Researcher: The target is a STAS/SEC14 domain-containing protein from Sandaracinus amylolyticus. Its site spans helices, strands and loops, with many hydrophobic residues and some arginines. The binder is a 64-residue minibinder.

Target sequence: MPMESTVYGQDEHLLYARIGPVVVAQVLPDHTDASFEIYLSALERELGARREDERVAVLFYVPGGGTWDAGRRKRVNDVLARYVVKRRRTTSVWVLCTPSAATRGVATALFWVVPPPYEYRIRADLGAGLEDVREKHPDFSPSAFSSELARITRRR

Starting binder: MKKKKKEKFRLLQALLKIFKKIFPDDDDADFALFLFDMTILELEVAEEEEDDDDDDDDRRRRRR

Modelled complex:
Amino acid sequence: MPMESTVYGQDEHLLYARIGPVVVAQVLPDHTDASFEIYLSALERELGARREDERVAVLFYVPGGGTWDAGRRKRVNDVLARYVVKRRRTTSVWVLCTPSAATRGVATALFWVVPPPYEYRIRADLGAGLEDVREKHPDFSPSAFSSELARITRRR
Amino acid sequence: MKKKKKEKFRLLQALLKIFKKIFPDDDDADFALFLFDMTILELEVAEEEEDDDDDDDDRRRRRR
């Protein structure tokens, strides 16, 4: 059975979607100011639509850098703050997938000082992160997820 | 309570300075700053849940 999905925001540099039990944010290094506005709107829409009793895996797929200045980071943080209780209640696992060893090291150090209020994983690649999702969602299929992600992002 | 929060904030600021020295203009450093801001938010929320003084808020209304 195909995995259900909802795309909350997308351009050529960014995807924010729900695919099965996973909320995935994919952010490419060449994302633009327009990409940021799409991300912020998608973040608000998904958090607003998410039910209080849902269990979702949150997955950041960040294959490379990208810059958000302090003002943009504050705008994102303001949205996250409005949904603190819902985020804590509904997040089954928080997964960061990035090939950047520096970013993984920073995340590890930060989370040692202030552990997230939910389980987290820091992985080098998407495949490892999808296995972490399967640990929390036994019916989750990494291959079905990957097929749906490819369909959503397929160029025609 | 607040002392633990201040100690954690000091540790996070020290880490940020170290990371910025290692990666001053790297794109990864900018995403690290996003993670830092998210970590600060989570610290603030955790402190609120540990603060029992919120139940005594009515006593504080005497302050004029």

Modeller: All structures and binding outcomes here are computational estimates, and none has been measured. Each variant is compared with the baseline, the best design so far.

Researcher: Where does the binder edit Glu42Met stand against the starting design?

Modeller: Ahead in predicted binding, so it becomes the baseline. Glu42, in the binder's second helix, forms a salt bridge with target Arg87 and touches Pro117. Methionine gives up that bridge and settles against target Phe111, Pro116 and Pro117, suggesting that nonpolar contact is worth more here.

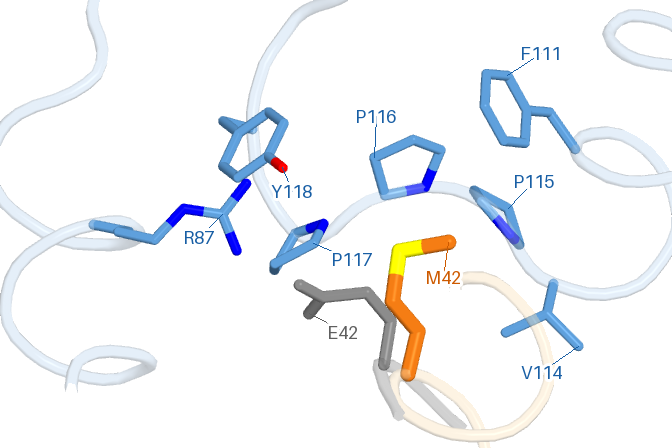
Glu42Met near target Arg87, Phe111 and Pro117, with the old side chain gray, the new one orange and target residues blue. In every panel, a dashed line is a polar contact in that particular model; only those that persist from model to model count as bonds in the text.

Researcher: Is Asp28Met/Ala29Tyr/Asp37Glu affinity-enhancing, reducing or neutral?

Modeller: Enhancing, by prediction, and all three carry forward. Asp28 hydrogen-bonds to target Ser100, Thr103 and the Gly65 backbone, whereas Met28 nestles against those residues and Gly64. The longer Glu37 keeps the salt bridge to target Arg73 and also lies against it. Tyr29 makes no lasting contact. Closer packing may explain the gain, but no edit is isolated.

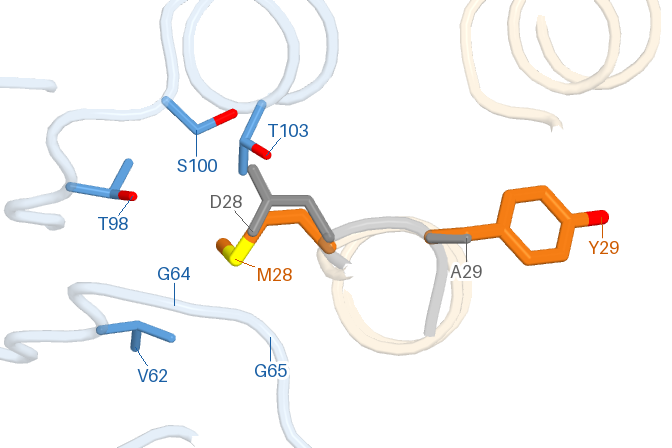
Asp28Met/Ala29Tyr with target Gly64, Gly65, Ser100 and Thr103.

Researcher: Does Leu12Met strengthen or weaken the grip?

Modeller: It greatly weakens the predicted grip. Leu12, in the first helix, rests on target Val113, and with methionine no reliable bound arrangement emerges. Branched leucine may fit better than a flexible chain, though that small contact hardly explains so large a loss.

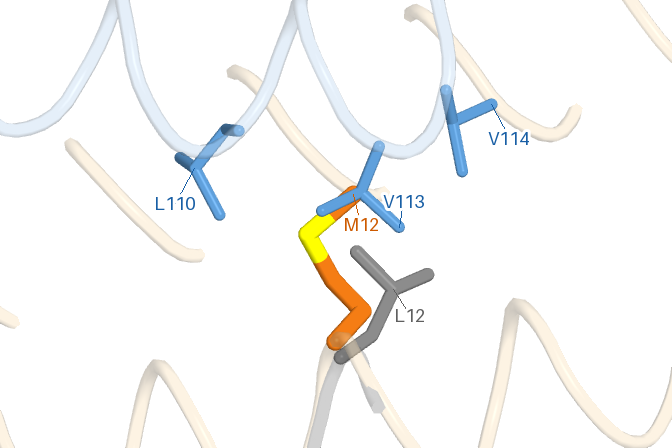
Leu12Met beside target Leu110, Val113 and Val114.

Researcher: Where does Lys3Glu/Leu11Met/Phe19Ile stand?

Modeller: Behind the baseline in predicted binding. Position 3 stays off the interface. Met11 adds target Trp112 to leucine's contact with Val113, while the smaller Ile19 keeps target Val106 but loses Leu110. Binder Lys8 and Leu12 also slip off Val113. The cause can't be assigned to one edit.

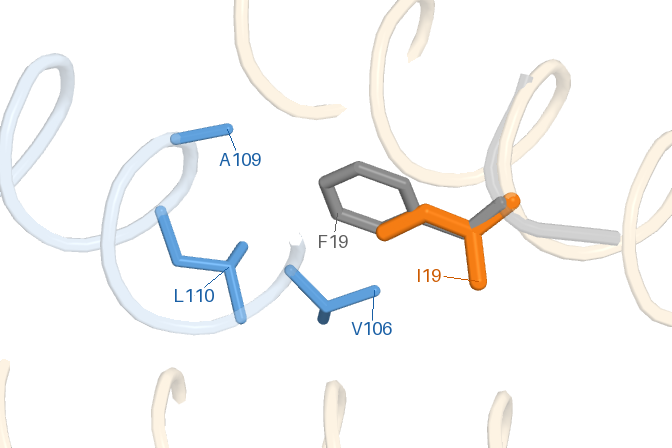
Phe19Ile with target Val106, Ala109 and Leu110.

Researcher: How would you categorise Asp30Pro/Leu35Tyr/Leu41Phe?

Modeller: As strongly affinity-reducing in the prediction, with no dependable complex. In the baseline, Asp30 touches target Trp68 and pairs with Arg73, while Leu35 and Leu41 face target Ala107 and Ala81. Proline removes the charge and may disturb the helix, and the aromatic rings may crowd those alanines.

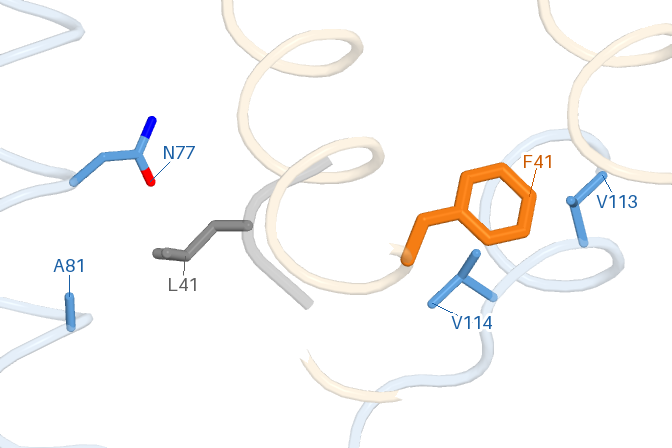
Leu41Phe laid onto the baseline pose, near target Asn77 and Ala81.

Researcher: What does Asp27Gly/Met28His do to the grip?

Modeller: The modelled grip is much weaker, and the binder's placement becomes uncertain. Asp27, in the binder's loop, only grazes the target's Gly64 to Gly66 stretch. Glycine could loosen that loop, and a rigid, polar histidine may fit poorly where Met28 lies between the glycines and target Thr103.

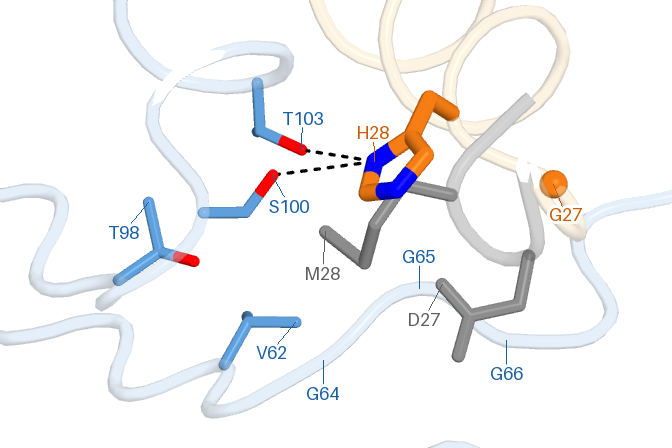
Asp27Gly/Met28His beside target Gly64, Gly65, Ser100 and Thr103.

Researcher: How does Phe23Trp/Met28Glu/Phe34Tyr compare with the baseline?

Modeller: Its predicted binding falls far behind. Trp23 keeps phenylalanine's contacts with target Ala102 and Val106. Tyr34 retains target Trp68, Arg73 and Val76, trading Asn77 for Phe60. Glu28 replaces methionine's packing with a hydrogen bond to target Ser100. That lost packing is a plausible cause, as is a hydroxyl in the hydrophobic surroundings of position 34.

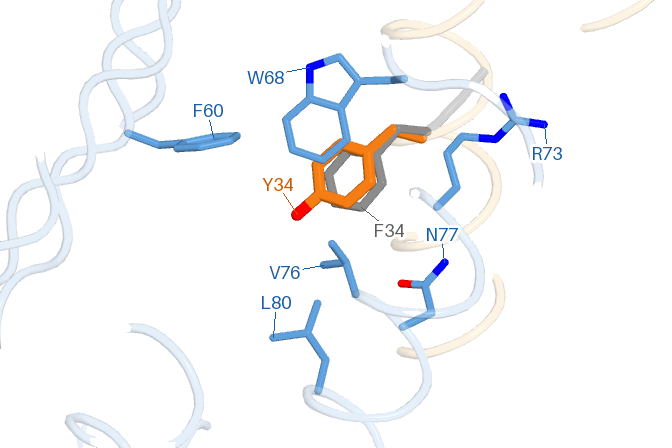
Phe34Tyr among target Phe60, Trp68, Arg73, Val76 and Asn77.

Researcher: Which category fits Leu11Met/Phe23Met/Leu41Gln?

Modeller: Affinity-enhancing, as computed, and this is the new baseline. Met11 again reaches target Trp112, while Met23 keeps target Ala102 but lets go of Val106. Gln41 preserves leucine's contact with target Ala81 and adds packing and a backbone hydrogen bond at Asn77. An amide may suit this partly polar spot, though the credit is shared.

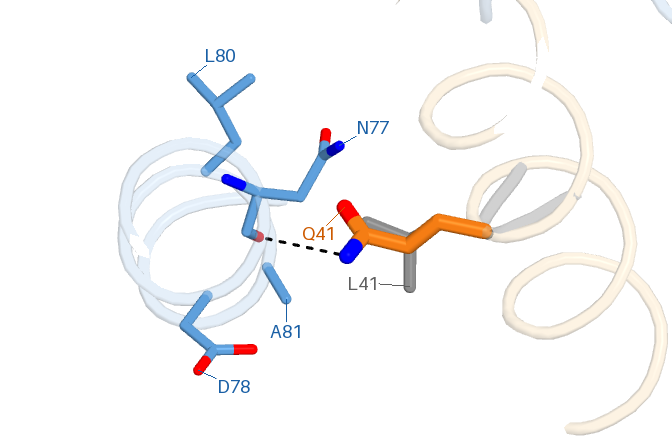
Leu41Gln with target Asn77, Leu80 and Ala81.

Researcher: Does Phe31Met/Ala32Phe/Leu35Ser tighten or loosen the hold?

Modeller: It is predicted to loosen it greatly, leaving no trustworthy pose. Phe31 fills a pocket of target Phe60, Val62, Trp68, Leu96 and Thr103, which methionine may fill less well. Phenylalanine could be too bulky where Ala32 meets target Val106, and serine removes the hydrophobic side chain facing Ala107.

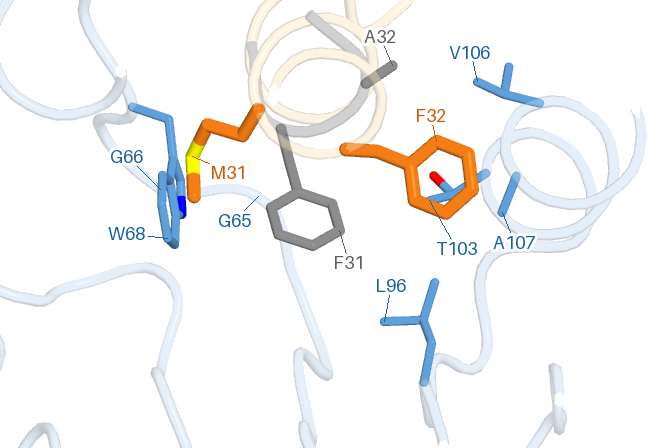
Phe31Met/Ala32Phe laid onto the baseline pose, near target Trp68, Leu96, Thr103 and Val106.

Researcher: Where does Leu15Ile/Leu33Thr/Met42Arg land?

Modeller: Level in predicted binding, so the baseline stays. Ile15 still touches target Ala109 and Leu110, and Thr33 still touches Arg73. Arg42 loses methionine's contact with target Phe111, but lies along Val114 to Pro117 and hydrogen-bonds to the Val114 and Pro115 backbone. Those bonds may offset the loss.

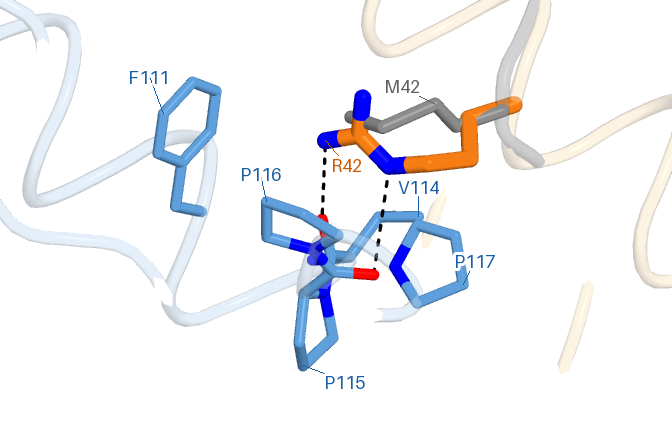
Met42Arg beside target Phe111 and Val114 to Pro117.

Researcher: How would you class Phe19Ile/Val45Ile?

Modeller: As affinity-enhancing in the model, and both edits are kept. Ile19 again holds target Val106 and loses Leu110. Val45 only brushes target Val84, whereas the larger isoleucine sits against both Val84 and Ala81, a plausible source of the gain. Binder Asp30 also picks up its salt bridge with Arg73. Phe19Ile appeared in a losing variant too, so its own effect is unresolved.

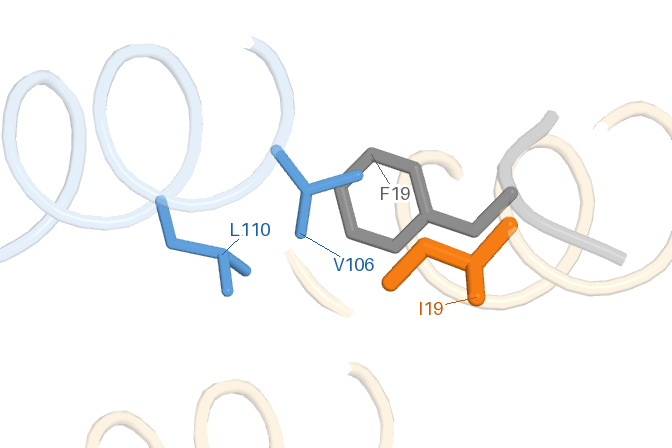
Phe19Ile with target Val106 and Leu110.

Researcher: Is the grip stronger or weaker with Met11Trp/Leu33Asp/Gln41Tyr?

Modeller: Far weaker, by prediction, with no convincing docked structure. Tryptophan adds bulk where Met11 meets target Val113. Aspartate could pair with target Arg73, but sacrifices leucine's nonpolar contact with it. Tyrosine removes the amide that bonds to target Asn77 and may crowd Ala81. Any of these could be responsible.

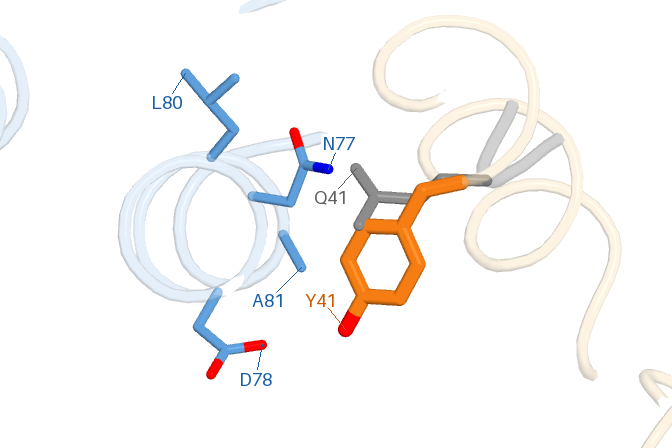
Gln41Tyr near target Asn77, Leu80 and Ala81.

Researcher: Where does Ala46Tyr stand?

Modeller: Level with the baseline in predicted binding, and it isn't adopted. Neither side chain at this second-helix position holds a contact with the target in these models, and binder Ile45 loses target Ala81.

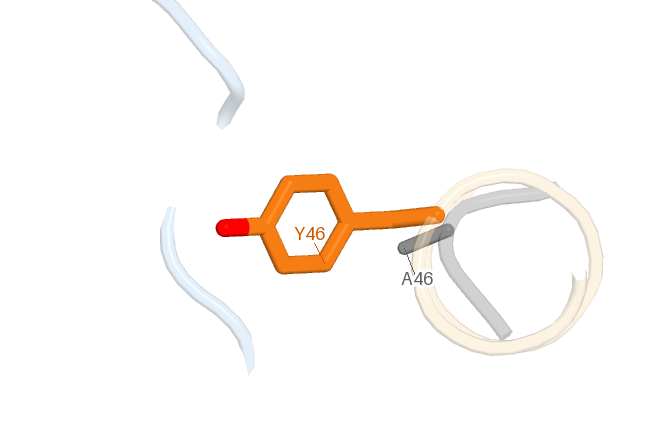
Ala46Tyr, with no target residue close enough to be drawn.

Researcher: What is the category for Leu33Phe/Phe36Gln/Leu43Gln?

Modeller: Strongly affinity-reducing, as predicted, and no pose can be trusted. Phe36 and Leu43 cover target Leu110 and Val114, so the glutamines would put polar groups against hydrophobic side chains. That seems the likelier problem, though a ring replacing Leu33 beside target Arg73 may contribute.

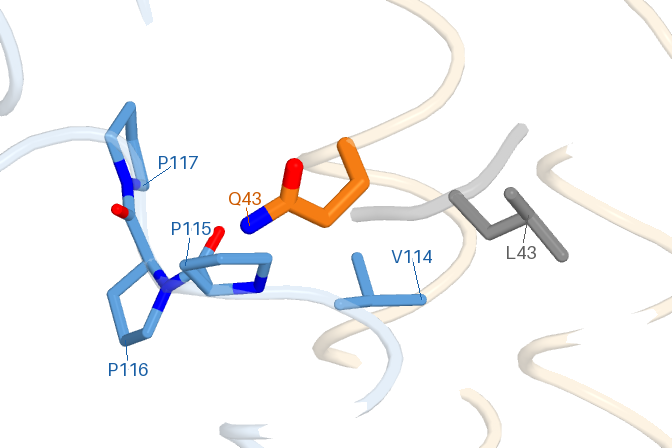
Leu43Gln laid onto the baseline pose, near target Val114 to Pro117.

Researcher: How does Ile19Glu/Phe31Ile/Leu35Tyr affect the grip?

Modeller: It sharply weakens the computed grip, and the binder finds no settled position. Glutamate brings charge to where Ile19 meets target Val106, isoleucine takes the ring out of the Phe31 pocket, and tyrosine adds bulk opposite target Ala107. Phe31 and Leu35 look important, but neither is changed alone.

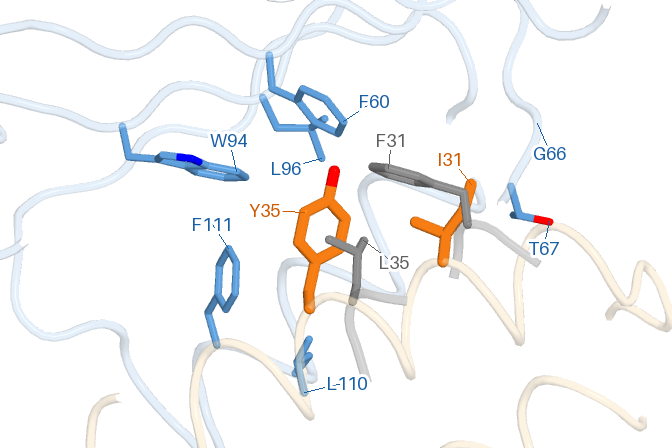
Phe31Ile/Leu35Tyr with target Phe60, Trp94, Leu96 and Phe111.

Researcher: How does Thr39Ser rank against the baseline?

Modeller: About level in predicted binding, so the baseline holds. Thr39 touches target Leu110 and Val114, while serine, a methyl group smaller, keeps only Leu110. Binder Leu12 now reaches Val114, which may compensate.

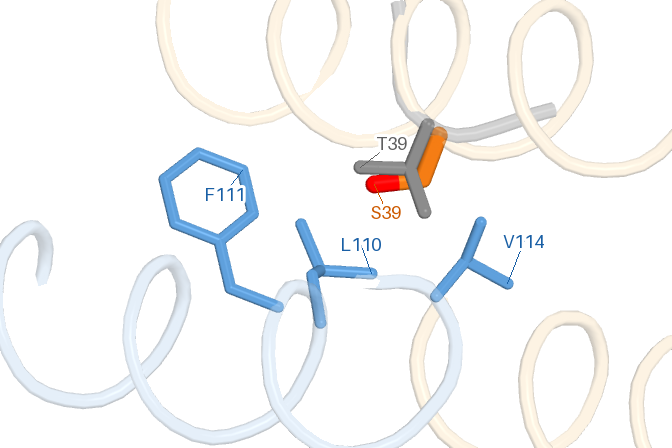
Thr39Ser beside target Leu110, Phe111 and Val114.

Researcher: And how would you categorise Lys5Gly/Thr39Ser/Ala46Tyr?

Modeller: As affinity-enhancing in the prediction, so all three are kept. Position 5 has no lasting target contact either way, and Ser39 again cedes target Val114. This time Tyr46 lies on Val114 and hydrogen-bonds to the backbone of target Pro115 and Pro116. Thr39Ser and Ala46Tyr are each neutral alone, so serine may make room for tyrosine to engage, although Lys5Gly could also matter.

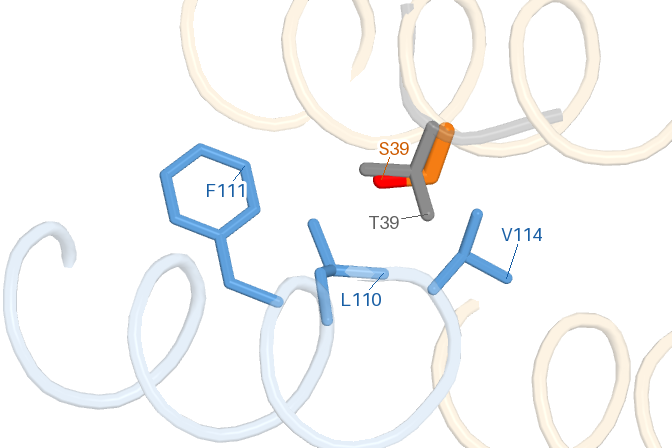
Thr39Ser in the combined variant, with target Leu110, Phe111 and Val114.

Researcher: Which design is best overall?

Modeller: That last variant. Its modelled interface is confident, and its predicted binding is far better than the starting design's.

Final binder: MKKKGKEKFRMLQALLKIIKKIMPDDDMYDFALFLFEMSIQMLEIYEEEEDDDDDDDDRRRRRR

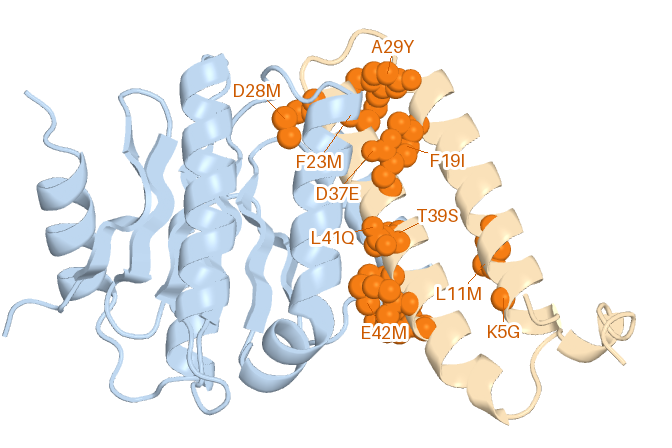
The final complex, with the target pale blue, the binder pale orange and side chains that differ from the start as orange spheres.

Researcher: What does this target want from a binder?

Modeller: The predictions favor a largely hydrophobic second helix. Binder Phe31 fills the pocket around target Phe60 and Leu96, Phe34 lies by Trp68 and Val76, and Met28 covers the glycine loop. Leu35, Phe36, Met38 and Leu43 follow the target from Ala107 to Val114, while Met42 and Ile45 meet Val84. From the first helix, Met11, Leu12, Leu15 and Ile19 cover the target between Val106 and Val114.

Polar groups are favored where they have partners: binder Asp30 and Glu37 at target Arg73, Glu49 at Arg88, and Tyr46, accompanied by Ser39, at the proline backbone. Gln41 is retained, although its hydrogen bond is absent from the final model.

The predictions argue against methionine at binder position 12. More tentatively, since these edits come in groups, they disfavor replacing Phe31 or Leu35, aromatic rings at 41, and polar side chains at 19, 28, 36 or 43.